Student: The target is a type II toxin-antitoxin system HicA family toxin from Micrococcales: MKEAKRGEVEKFLREQGYSVASDKGDHTKWSKPGARSIPLPRHNRISPGVLRSIEKVIGHLPEEWK

The starting antibody Fv, numbered sequentially along each chain, is: VH: QVQLQQSGTELMRPGASVKISCKAFGYTFTRYNINWMKQRPGQGLDWIGYIVPRSGFSTNNRKFKGKATLTVDRSSSTAYMELSSLTSEDSAVYYCARFDSIYAHLPYWGQGTLVTVSA VL: DIVLTQSPTYLAVSLGQRATISCRASESLIFNGYNYLHWYQQKPGQPPKLLIYRASNLESGIPARFSGSGSRTDFTLTINPVETDDVATYYCQQSRGEPQTFGSGTKLEIK

A model of the two together, with the target as the first chain:
Amino acid sequence: MKEAKRGEVEKFLREQGYSVASDKGDHTKWSKPGARSIPLPRHNRISPGVLRSIEKVIGHLPEEWK
Amino acid sequence: QVQLQQSGTELMRPGASVKISCKAFGYTFTRYNINWMKQRPGQGLDWIGYIVPRSGFSTNNRKFKGKATLTVDRSSSTAYMELSSLTSEDSAVYYCARFDSIYAHLPYWGQGTLVTVSA
Amino acid sequence: DIVLTQSPTYLAVSLGQRATISCRASESLIFNGYNYLHWYQQKPGQPPKLLIYRASNLESGIPARFSGSGSRTDFTLTINPVETDDVATYYCQQSRGEPQTFGSGTKLEIK
């Protein structure tokens, strides 16, 4: 699992039907009705650990991150 | 055609555990989340939680934490719910349902599994 | 948790008349411009059957005499005209927030 640019992760989340529900604190909350919300750190690059958490909730990731 | 087939009626004693199955037909099992609901006789519905079949990730309503455990067997396209430490409060019909992520609704339900826990 | 309050609990309607069932949410069900409130019909011994999704969209295969309306916190299921096949319990359900929750149900009878 490689780290990814925040913008690429946000694009993926939008493609999966997520939208920003809250933008307070040290994370942006991405929500989708009927699914567990995804907290995204305010860093320009998203760590492999965060990407694994996203993969768990969504069930997949783009292959270029793996 | 999409179908969810649940395991049959369970007659259980207090303190035991039971595992209910929900076998999926007519679609790609790993593409859709499976939700679980509880309905006591003559009463409304409680949402128990859901599972992501591709990853095995699950989450439960706080009311069912420690009570219900959700799993899948991808090779058999089957979702499971295990209820532990059964009491009479667990006597209910339990449903699985396929979640549609586009509309966030539940268009396909299993037929239900009656669990009866003797007093 | 988002509480859904249905009214009435019991509803008796003559054949051919209009039935109106209300569902009120404890907080707004809007997300990205859509209301995540759904209506289900349940007959004894059967699972719930989806009728209306996202407040007002008729599910495929459901008769047009079922309709849904409302927004944010106040929603209505209308059955017009009521037929004998409509004797059932009706539930609203929200999927905007976690946990997902159901209303307590409205039992429709023919008088």

Tutor: All the complexes we discuss are modelled, and the binding outcomes are predictions drawn from them, not measurements.

Student: The first mutant combines VH Y50N and VL E98I. What happens?

Tutor: VH Tyr50, in CDR-H2, lies against target Ala35 and hydrogen-bonds to the backbone of Arg36. VL Glu98, in CDR-L3, forms a salt bridge with that arginine. The mutant scores far below the start. Asn50 loses touch with the target, Ile98 rests on target Gly34 and Ala35, and VH Thr59 also lets go of Arg36. Dismantling the grip on this arginine is the likely cause, though the substitutions share the blame.

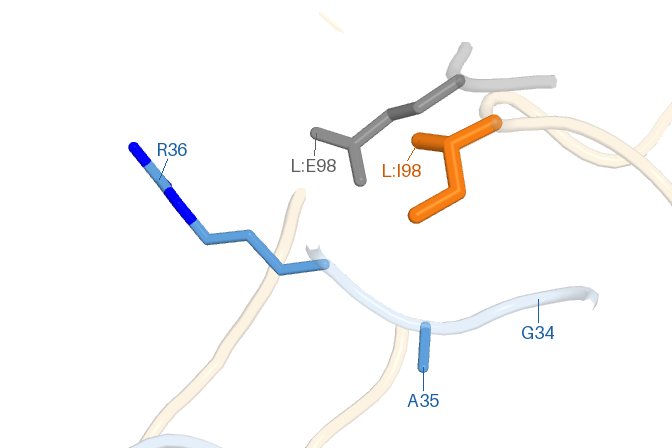
VL E98I beside target Gly34, Ala35 and Arg36, with the old side chain gray, the new one orange and the target's residues blue. Here and below, any dashes link polar atoms that lie close in one sampled model; the text counts only contacts that most of the models share.

Student: What about VH F57W with VL F31H?

Tutor: VH Phe57, in CDR-H2, sits against target Arg36, Lys56 and Val57, while VL Phe31, in CDR-L1, touches target Ser19, Ser31 and Pro33. This pair scores above the start and becomes the best design so far. Trp57 meets the same partners with a broader ring. His31 stays against Ser31 and Pro33 and adds hydrogen bonds to Ser19 and the Ser31 backbone. A polar ring plausibly suits those serines, but either substitution could supply the gain.

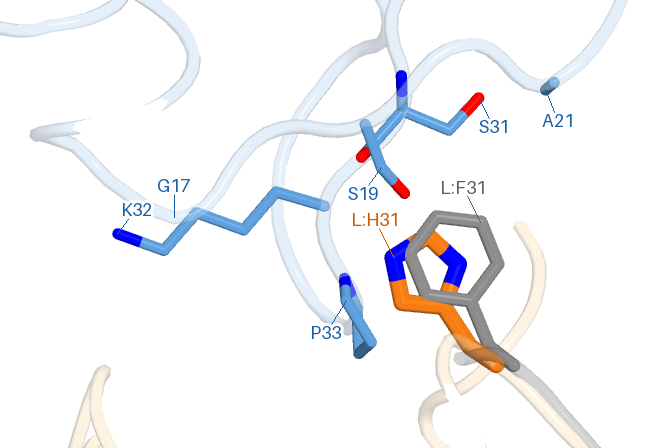
VL F31H with target Ser19, Ser31, Pro33 and their neighbours.

Student: And if we add VH S55T, VH W57M and VL E98Q?

Tutor: VH Ser55, in CDR-H2, touches target Lys56 and hydrogen-bonds to its backbone. VH Trp57 covers target Arg36, Lys56 and Val57, and VL Glu98 pairs with Arg36. By the model, this mutant is far less likely to bind than the best design so far. Thr55 and Met57 keep their partners, but neutral Gln98 gives up the salt bridge and turns to target Ala35. I suspect the lost charge, and perhaps the lost ring.

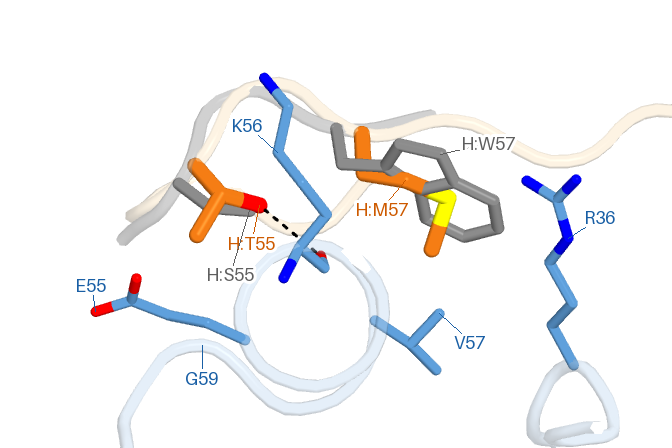
VH W57M and S55T with target Arg36, Lys56 and Val57.

Student: How about VH S55T alongside VH N33F and VL P99A?

Tutor: VH Ser55 holds the backbone of target Lys56, while VH Asn33 in CDR-H1 and VL Pro99 in CDR-L3 have no lasting contact. The mutant scores above the best design so far and replaces it. Thr55 keeps the hydrogen bond and also reaches target Gly59, Phe33 grazes target Val57 and Ile58, and Ala99 touches nothing. VL Gly97 gains a backbone hydrogen bond with target Gly34, though a few contacts elsewhere fade. Extra nonpolar surface near the target's helix may help, but no single substitution earns the credit.

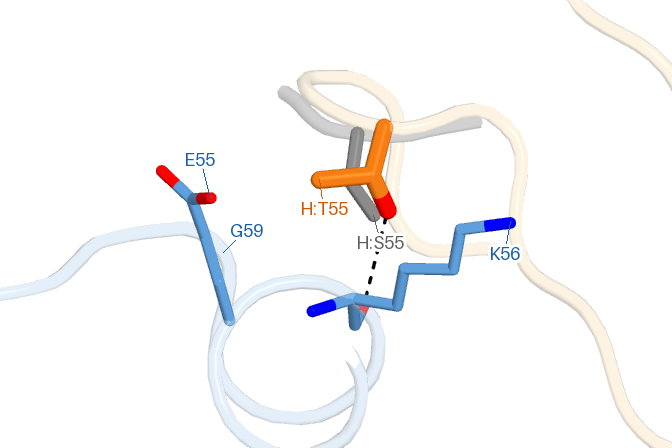
VH S55T with target Glu55, Lys56 and Gly59.

Student: What does VH S101H do in CDR-H3?

Tutor: VH Ser101 only brushes target Lys32. The mutant scores about level with the best design so far, so serine stays. Histidine makes equally faint contact, suggesting that this position contributes little.

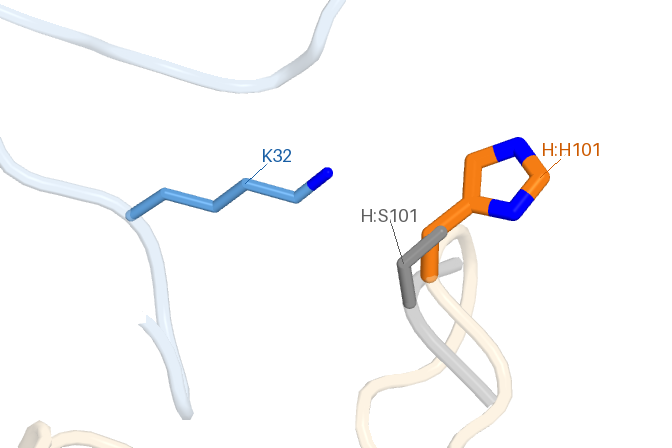
VH S101H near target Lys32.

Student: And VH V52I in CDR-H2?

Tutor: VH Val52 lightly touches target Lys56, Val57 and Gly59. With isoleucine, the design is less likely to bind, by the model, so valine remains. Ile52 sits more firmly against Val57, which doesn't explain the drop. The extra carbon may crowd a snug space.

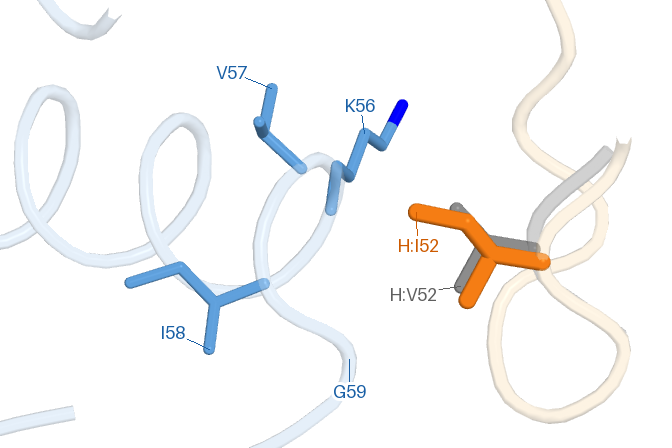
VH V52I with target Lys56, Val57, Ile58 and Gly59.

Student: Next come VH R54K, VH S101H and VL E59Q together.

Tutor: VH Arg54, in CDR-H2, lies near the like charge of target Lys66. VH Ser101 skims target Lys32, and VL Glu59, in CDR-L2, makes no contact. The prediction is essentially unchanged, and none is kept. Lys54 settles against target Gly59, while His101 and Gln59 engage no more than their predecessors. These seem to be peripheral changes.

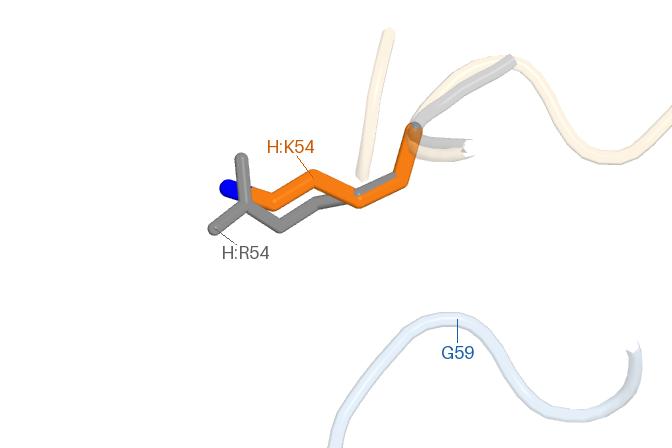
VH R54K near target Gly59.

Student: What about VH Y50H, VH T55V and VL N32Y?

Tutor: VH Tyr50 and Thr55 hydrogen-bond to the backbones of target Arg36 and Lys56, respectively. VL Asn32, in CDR-L1, grazes target Gly17 and Ser19. This mutant falls far below the best design so far. The model cannot place it reliably, so there are no new contacts to read. Histidine is shorter than tyrosine and valine lacks threonine's hydroxyl, so both bonds may be lost, though the bulky Tyr32 could also contribute.

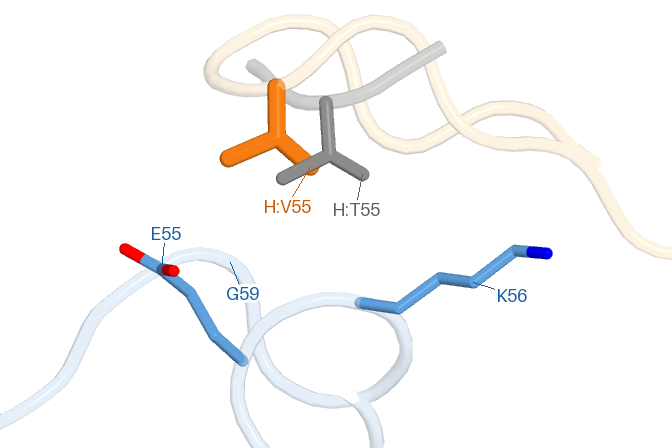
VH T55V with target Glu55, Lys56 and Gly59.

Student: Suppose VH R54K comes with VH P107A and VL Y34K.

Tutor: VH Arg54 is near target Lys66, while VH Pro107 in CDR-H3 and VL Tyr34 in CDR-L1 stay clear of the target. The mutant scores about the same as the best design so far, which stands. Lys54 again meets target Gly59, and the other new side chains find no partner, which may be why so little changes.

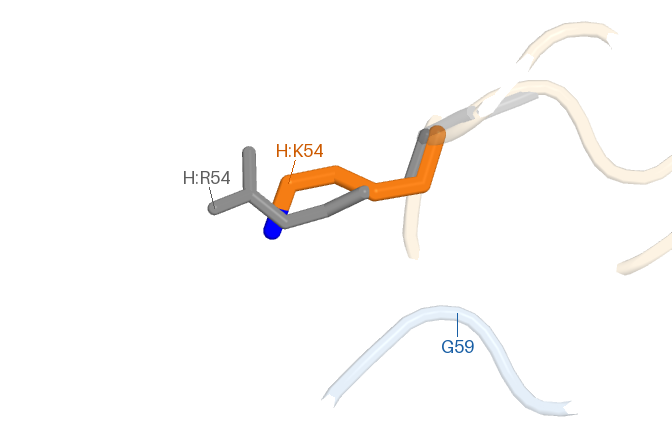
VH R54K shown with target Gly59.

Student: And VH R54K alone?

Tutor: Here only the arginine near target Lys66 is replaced. By the model, binding is about as likely as before, so Arg54 stays. Lysine touches target Gly59, but it preserves the positive charge and appears to be an even trade.

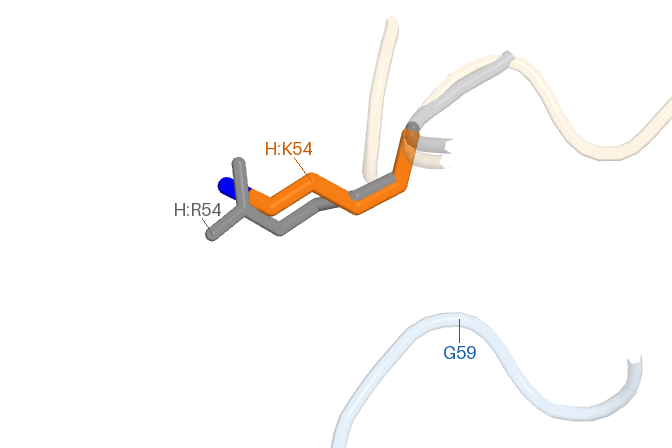
The VH R54K substitution beside target Gly59.

Student: What if VH R54K is paired with VL N35D?

Tutor: VH Arg54 still neighbours target Lys66, and VL Asn35, in CDR-L1, has no regular partner. The pair ties with the best design so far and is set aside. Lys54 lies against target Gly59, while Asp35 finds nothing on the target to pair its charge with.

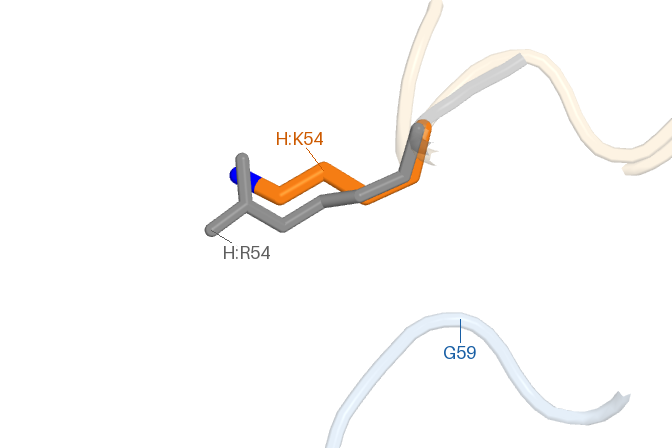
Target Gly59 next to VH R54K.

Student: How does VL E59Q fare by itself?

Tutor: VL Glu59 is out of contact with the target. Neutralizing it leaves the prediction about where it was, and the glutamate stays. Gln59 makes no contact either, so charge here seems unimportant.

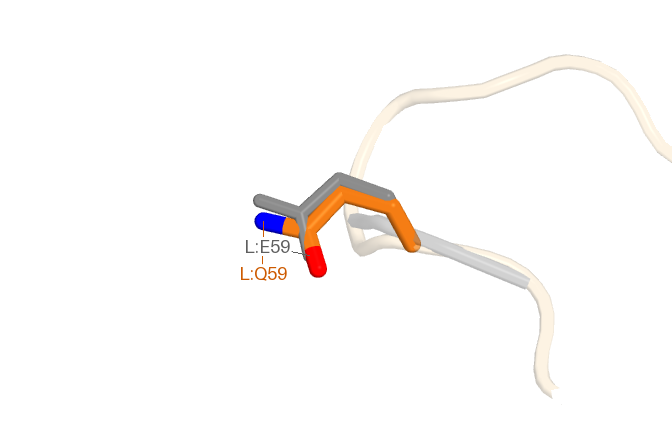
VL E59Q, with no target residue close enough to draw.

Student: And VL N35D by itself?

Tutor: VL Asn35 doesn't engage the target. The mutant scores on a par with the best design so far and isn't carried forward. Asp35 is apparently too remote for its charge to matter.

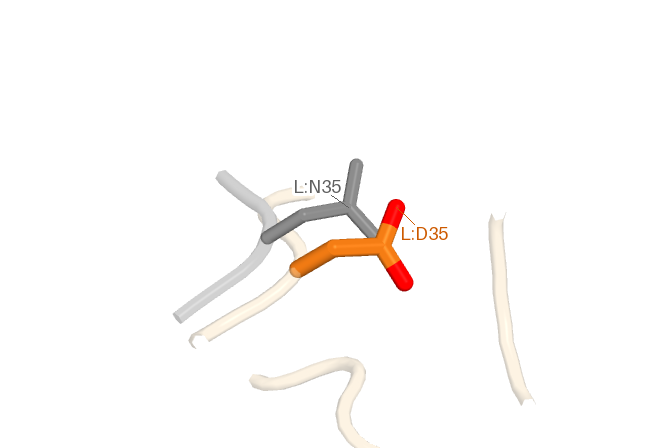
VL N35D, with no target residue near enough to show.

Student: What happens with VH T55D?

Tutor: VH Thr55 hydrogen-bonds to the backbone of target Lys56 and nestles against Lys56 and Gly59. This substitution alone makes the design far less likely to bind, by the model, and no trustworthy arrangement of the complex emerges. A serine or threonine hydroxyl can donate a hydrogen bond to a backbone carbonyl, whereas charged aspartate cannot. Nearby target Glu55 may also repel it.

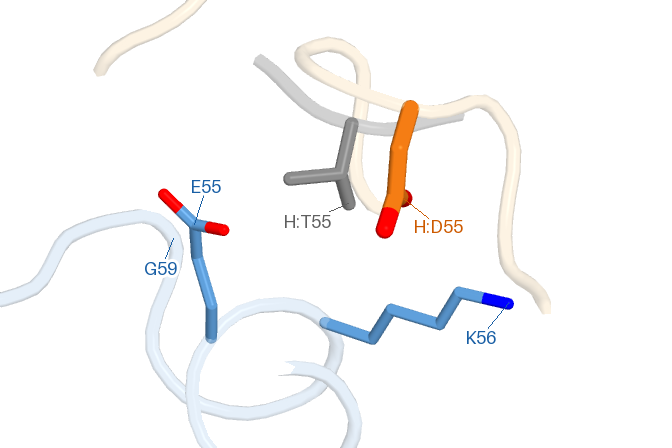
VH T55D with target Glu55, Lys56 and Gly59.

Student: What about VH L106F in CDR-H3?

Tutor: VH Leu106 has no lasting contact with the target. The mutant scores above the best design so far and takes its place. Phe106 doesn't touch the target either, so contacts don't explain the gain. It might steady the loop or the pairing of VH with VL, but that is conjecture.

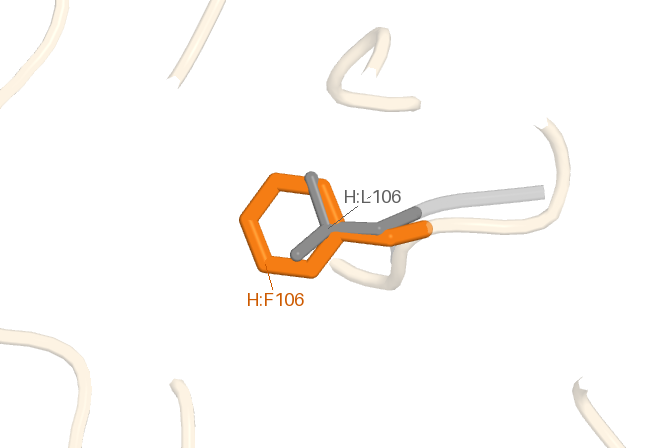
VH L106F, with no target residue within drawing range.

Student: And VH F33I on that design?

Tutor: VH Phe33 lightly contacts target Ala35, Val57 and Ile58. Isoleucine scores below it, so phenylalanine stays. Ile33 loses those contacts, as Asn33 lacked them, which suggests that the ring's reach matters and being nonpolar is not enough.

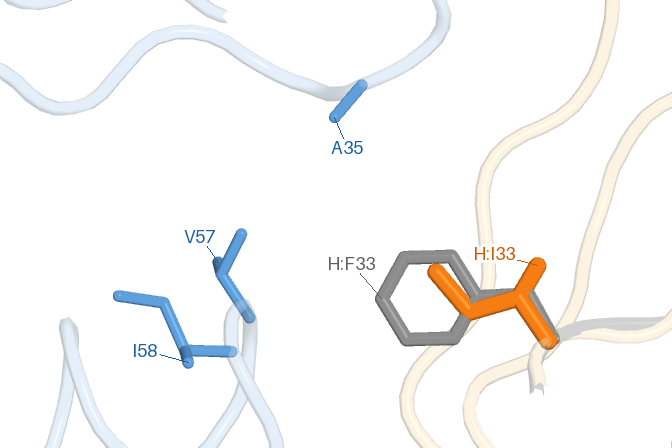
VH F33I with target Ala35, Val57 and Ile58.

Student: How about VH F33R with VL R96K and VL G97V?

Tutor: VH Phe33 borders that same nonpolar patch. In CDR-L3, VL Arg96 skims target Lys32, Pro33 and Gly34, and VL Gly97 shares a backbone hydrogen bond with Gly34. The mutant lands far below the best design so far. The antibody shifts on the target, Arg33 merely grazes target Tyr18, and Lys96 and Val97 lose contact. A charge may suit the patch poorly, or valine may distort a turn that needs glycine; the effects can't be separated.

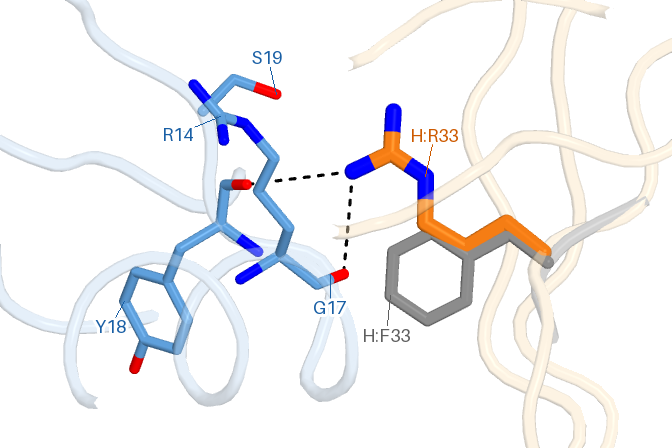
VH F33R, with the old binder laid onto the new pose, near target Arg14, Gly17, Tyr18 and Ser19.

Student: What does VH Y50V do?

Tutor: VH Tyr50 rests on target Ala35 and bonds to the Arg36 backbone. By the model, the mutant is less likely to bind than the best design so far, so tyrosine stays. Val50 no longer reaches the target. Like the earlier mutants at this position, it points to a need for tyrosine's length and hydroxyl, and here the substitution is isolated.

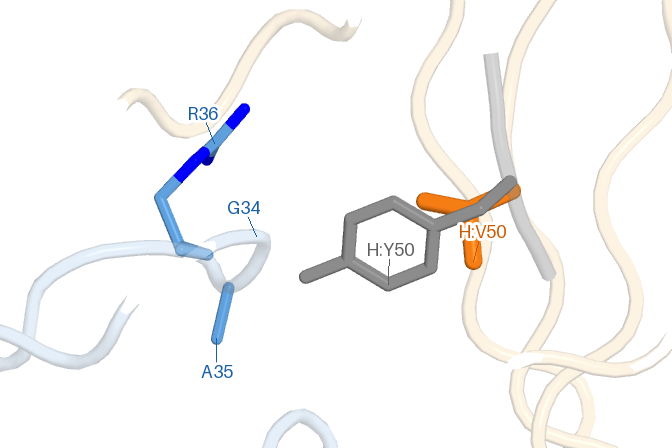
VH Y50V with target Gly34, Ala35 and Arg36.

Student: Which design is best overall?

Tutor: The one carrying VH N33F, S55T, F57W and L106F with VL F31H and P99A. It scores far above the start, and its interface is modelled with confidence: VH: QVQLQQSGTELMRPGASVKISCKAFGYTFTRYFINWMKQRPGQGLDWIGYIVPRTGWSTNNRKFKGKATLTVDRSSSTAYMELSSLTSEDSAVYYCARFDSIYAHFPYWGQGTLVTVSA VL: DIVLTQSPTYLAVSLGQRATISCRASESLIHNGYNYLHWYQQKPGQPPKLLIYRASNLESGIPARFSGSGSRTDFTLTINPVETDDVATYYCQQSRGEAQTFGSGTKLEIK

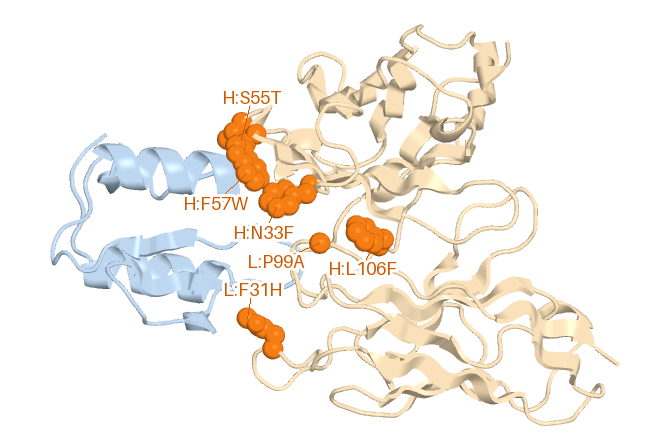
The whole final complex, with the target pale blue, the binder pale orange and the side chains that differ from the start as orange spheres.

Student: So what does this target want from a binder?

Tutor: The predictions favor a close grip on the target's loop from Pro33 to Arg36. Arg36 is met by a negative charge at VL Glu98, a hydrogen bond from VH Thr59 and the long, hydroxyl-tipped ring of VH Tyr50. Target Gly34 bonds to the backbones of VL Ser95 and Gly97 and lies against VH Phe99. VH Ala104, VL Tyr36 and VL His31 surround target Pro33, with the histidine's polar ring also bonding to target Ser19.

At the target's helix, they favor a small hydroxyl side chain at VH 55 for the Lys56 backbone, a broad aromatic at VH 57, phenylalanine at VH 33 and compact valine at VH 52. Phenylalanine at VH 106 is favored too, without direct contact.

They argue against aspartate at VH 55, isoleucine at VH 33 or 52, and shortening VH Tyr50. On evidence from combined substitutions only, avoid removing the charge at VL 98 or replacing VL Gly97. The swaps tried at VH 54 and 101 and at VL 35 and 59 make little predicted difference.